User: My target is the gammaproteobacterial endoribonuclease YbeY: MTAAASELERLDLDVQYALEPCPGLPDEARFQRWVLAALDGAGHPGEAALALRLVAEEEGRALNHAWRGKDYPTNVLSFPFEQPPGLDTPLPELGDLVVCAPVVAREAREQGKAEADHWAHLVVHGVLHLLGHDHQNDAEADVMEDLERRVLADLGIADPYRDDEQ

My starting nanobody is: QVQLQESGGGLVQAGGSLRLSCAASGSISLILGQGWYRQAPGKQRELVAAIRSFGRIGYANSVKGRFTISRDNAANTVYLQMNSLKPEDTAVYYCNVRPSGEVPPSESYWGQGTQVTVSS

How does it sit on the target?

Reply: It has no reliably predicted placement. All structures here are models, and binding outcomes are computed from their interfaces rather than measured. Numbering is sequential along each chain, with no antibody scheme. Each variant alters the baseline, the best nanobody so far.

User: Could L32V weaken the interaction with the target?

Reply: Yes, it is predicted to weaken it. Valine shortens this CDR1 side chain and branches nearer the backbone, but without a dependable pose, no contact explains the loss.

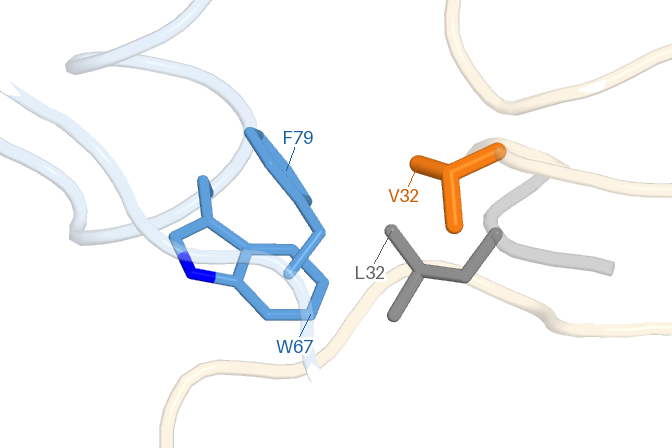
L32V beside target W67 and F79, with the old side chain gray, the new one orange and target residues blue. In every panel, a dashed line is a polar contact in that particular model; the text follows the consensus of the predictions, so the two can differ.

User: How should the F54L variant rank against the baseline?

Reply: Below it in predicted binding. This CDR2 position stays hydrophobic but loses its aromatic ring. Neither design settles clearly on the target, so the cause is uncertain.

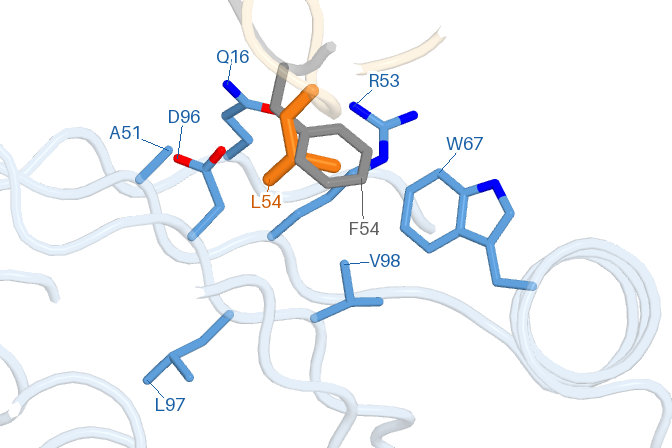
F54L with target Q16, R53, W67, D96 and V98.

User: Is L32S/R52I/F54L predicted to bind less well?

Reply: Yes, weaker binding is predicted. CDR1 gains a small polar residue, while CDR2 loses a positive charge and a ring. The placement remains unresolved, and these effects cannot be separated.

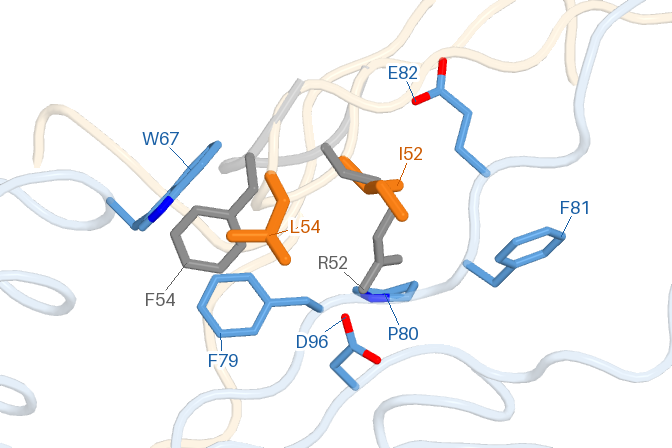
F54L and R52I near target W67, F79, F81 and D96, with the old binder laid onto the new pose.

User: Could F54S weaken the interaction?

Reply: Yes, it is expected to weaken it. Both serine and leucine fall short of phenylalanine, suggesting that its size or ring matters, though no reliable contacts show why.

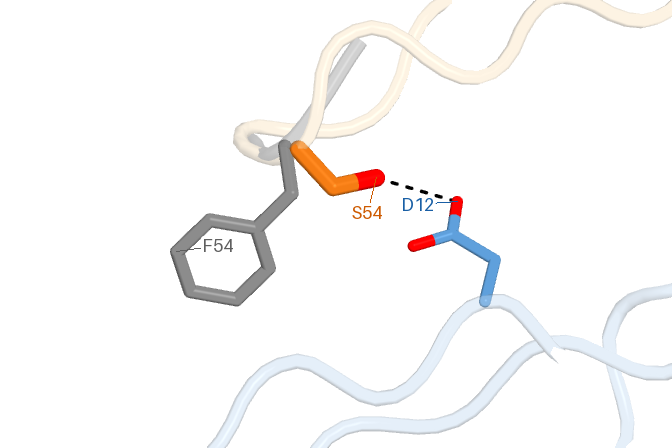
F54S near target D12, with the old binder laid onto the new pose.

User: Where should L32G/F54W rank?

Reply: Below the baseline in predicted binding, so the starting design stays. One side chain disappears and the other becomes a larger aromatic, again with no trustworthy pose to interpret.

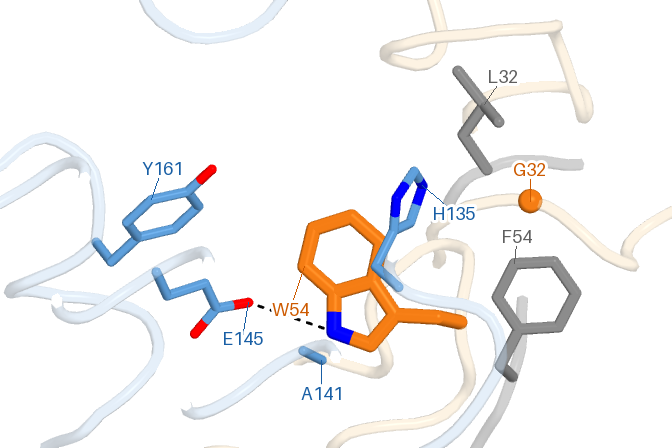
F54W and L32G with target H135, A141, E145 and Y161, the old binder laid onto the new pose.

User: Is S100A/E102G/S108D expected to bind less well?

Reply: No, better binding is expected, and this becomes the baseline. A defined pose emerges, with binder A100 against target W67, while binder G102 and D108 make no consistent contact. Alanine's methyl group may suit the indole ring better than serine's hydroxyl does, but none of these CDR3 substitutions can be credited alone.

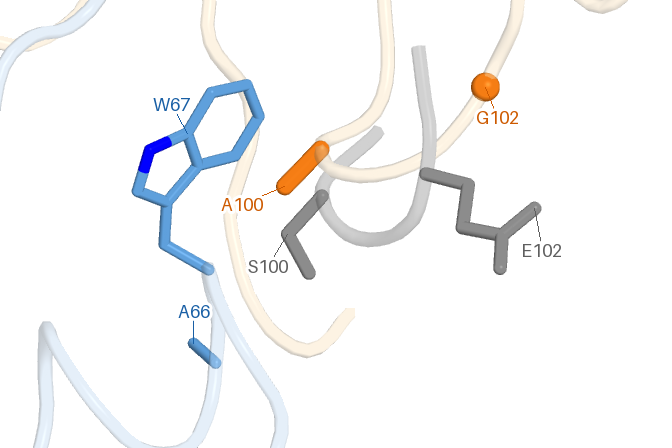
S100A and E102G with target A66 and W67.

User: Could L30W/R52N/R56Q weaken the interaction?

Reply: Yes, predicted binding drops sharply, and the pose becomes uncertain. In the baseline, binder L30 rests on target L63 and A66. Binder R52 lies against target F81 and G95 and forms a salt bridge with D96. Binder R56 pairs with target D12 and E93 while touching L50 and A51. Neutral amides cannot replace those salt bridges, a plausible cause, though the bulky tryptophan may contribute.

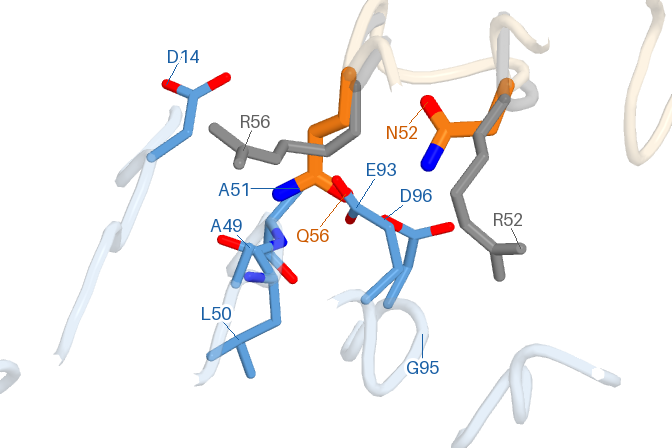
R52N and R56Q near target L50, A51, E93 and D96, with the variant laid onto the earlier pose.

User: How should G33E/P104G rank against the baseline?

Reply: Far above it in predicted binding, so both substitutions carry forward. Neither original residue holds a stable contact; now binder E33 grazes target F81, and G104 still has no regular partner. Elsewhere, binder R52 gains a hydrogen bond to the target P80 backbone, and binder R56 adds packing against target E93. Binder L30 and R52 lose their contacts with target L63 and G95, respectively. The benefit may be indirect, through a resettling of the loops.

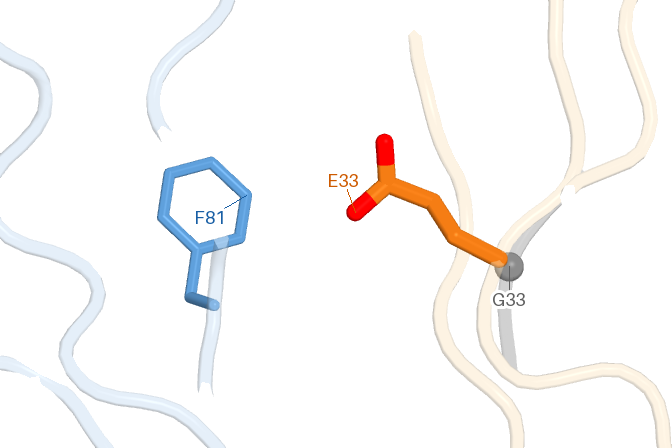
G33E beside target F81.

User: Is L32V/F54T/R98K predicted to bind less well?

Reply: Yes, much weaker binding is predicted, with no clear placement. In the baseline, binder L32 sits against target W67 and F79, and binder R98 only brushes target E82. Binder F54 nestles among target R53, L63, F79, D96 and V98, its backbone hydrogen-bonding to Q16. Valine and threonine probably fill their sites poorly, consistent with the earlier single substitutions at 32 and 54.

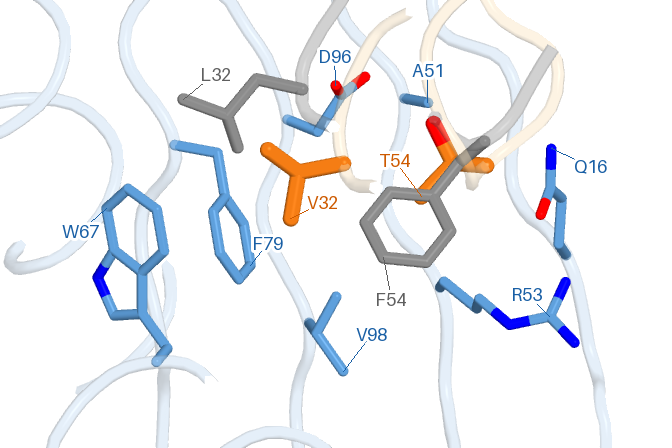
F54T and L32V with target Q16, R53, W67, F79, D96 and V98.

User: Could L32F/R56L/R98Q weaken the interaction?

Reply: Yes, it is predicted to weaken it greatly, leaving no dependable pose. Leucine cannot keep binder R56's salt bridges to target D12 and E93, and phenylalanine may fit poorly beside target W67 and F79. Glutamine also removes a positive charge near target E82.

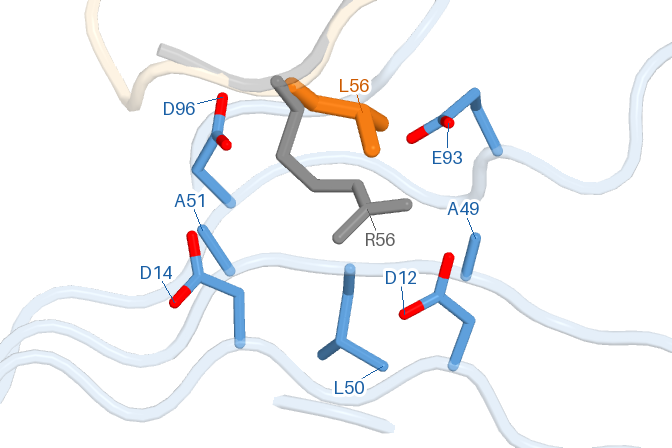
R56L near target D12, L50, A51 and E93, with the variant laid onto the earlier pose.

User: Where should L32M/R56L/G101A rank?

Reply: Far below the baseline in predicted binding, with the placement again unresolved. R56L recurs, making its lost salt bridges a reasonable suspect. However, methionine also reshapes the side chain facing target W67 and F79, and alanine adds bulk where binder G101 skims W67.

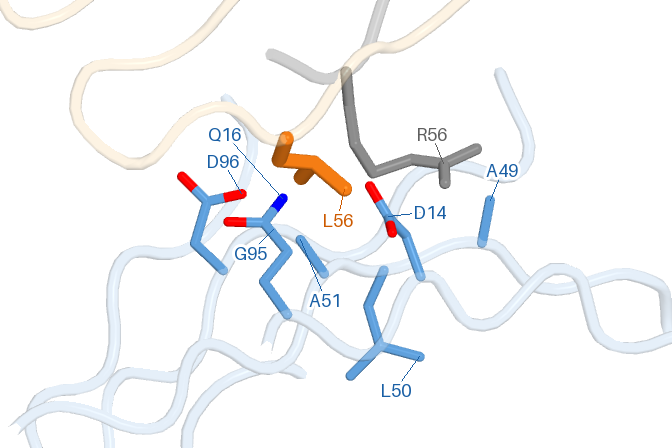
R56L with target D14, A49, L50, A51 and D96.

User: Is L32F/I57V expected to bind less well?

Reply: Yes, far weaker binding is expected. Binder F32 keeps leucine's contact with target F79 but loses W67, while binder residue 57 touches target E93 only lightly either way. Binder R52 loses its hydrogen bond to target P80, and binder R56 its packing on target E93. The larger ring may disturb the neighbouring fit, although I57V could share the blame.

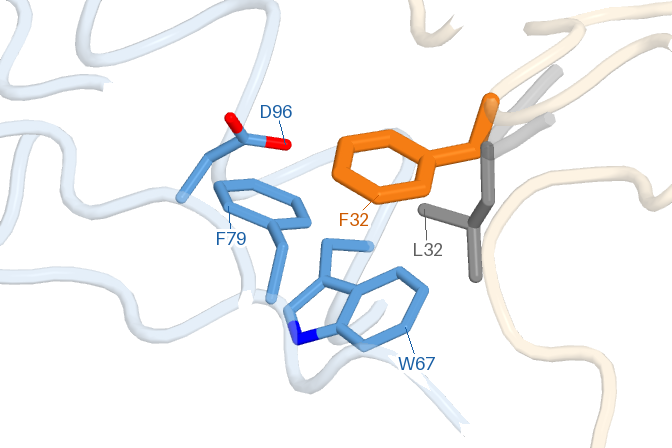
L32F with target W67, F79 and D96.

User: Could A100D weaken the interaction?

Reply: Yes, it is predicted to weaken it. Both residues lie against target W67, where partly burying a carboxylate probably costs more than burying a methyl group. A new salt bridge between binder R98 and target E82 does not make up the difference.

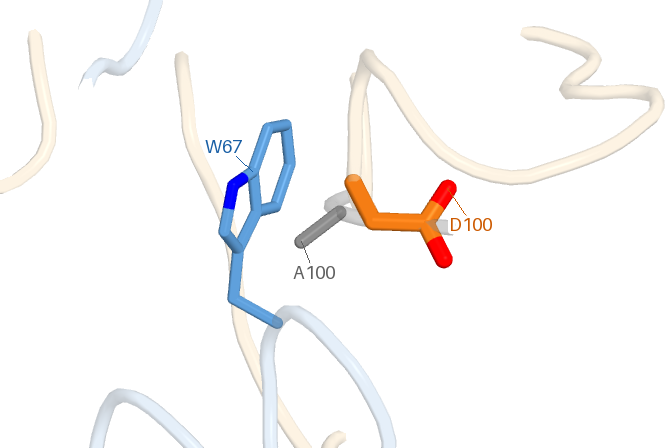
A100D beside target W67.

User: How should G58I rank against the baseline?

Reply: Above it in predicted binding, making it the new baseline. Glycine has no lasting contact here in CDR2, whereas isoleucine reaches target F81 and E93. Covering the ring and the glutamate's carbon chain plausibly outweighs a lost contact between binder Y37 and target P84.

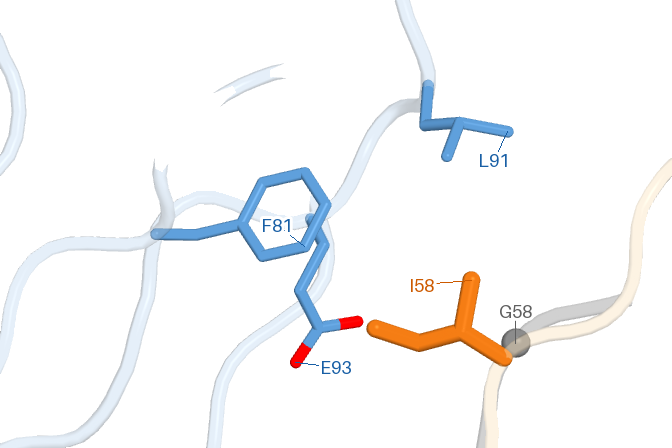
G58I with target F81, L91 and E93.

User: Is S29L/G101N/S106P predicted to bind less well?

Reply: No, better binding is predicted, and all three are kept. Binder L29 packs against target A66, which serine only grazes, and binder P106 meets target W67, where serine has no steady contact. Binder N101 retains glycine's light touch on target A66 but not W67. Binder G102 gains a backbone-to-backbone hydrogen bond with target A66, while binder L30 and R98 add packing on target F79 and E82, respectively. Broader nonpolar coverage may explain the joint gain.

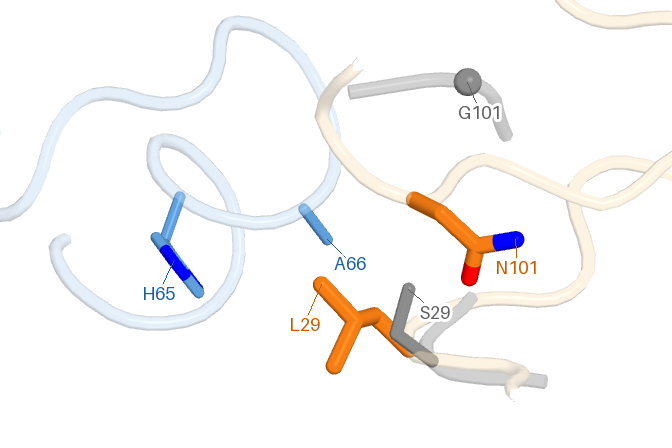
S29L and G101N with target H65 and A66.

User: Which design is best overall?

Reply: The one carrying S29L/G33E/G58I/S100A/G101N/E102G/P104G/S106P/S108D, which has a confidently modelled interface and far better predicted binding than the start.

Its sequence is: QVQLQESGGGLVQAGGSLRLSCAASGSILLILEQGWYRQAPGKQRELVAAIRSFGRIIYANSVKGRFTISRDNAANTVYLQMNSLKPEDTAVYYCNVRPANGVGPPEDYWGQGTQVTVSS

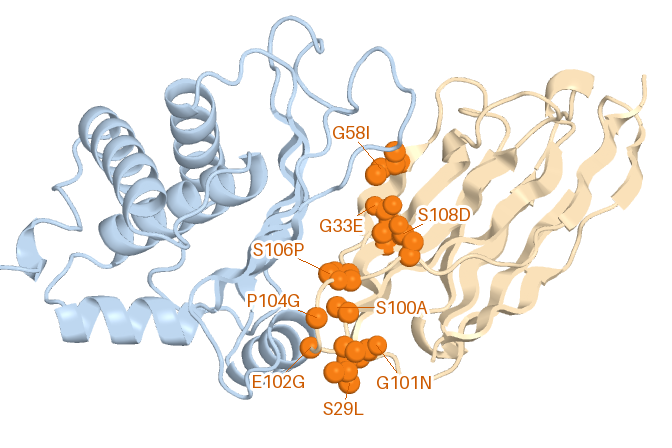
The whole final complex, with the target pale blue, the binder pale orange and side chains differing from the start as orange spheres.

User: What does this target want from a binder?

Reply: The predictions favor arginines facing its acidic residues: binder R52 with target D96, R56 with D12 and E93, and R98 with E82. Binder R52 also hydrogen-bonds to the backbone of target F79 and P80. Nearby, they favor phenylalanine at binder 54, among target R53, L63, F79 and V98, and isoleucine at 58 against target F81. The binder's framework L47 rests on target P84.

Around target A66, W67 and F79, they favor nonpolar binder side chains: leucines at 29, 30 and 32, alanine at 100 and proline at 106, supported by the backbone hydrogen bond from G102. Binder E33 and G104 are favored as a pair despite little direct contact.

They disfavor shrinking binder L32 or F54 and placing aspartate at 100. Enlarging L32 or removing the interface arginines also looks costly, though that evidence comes only from combined substitutions.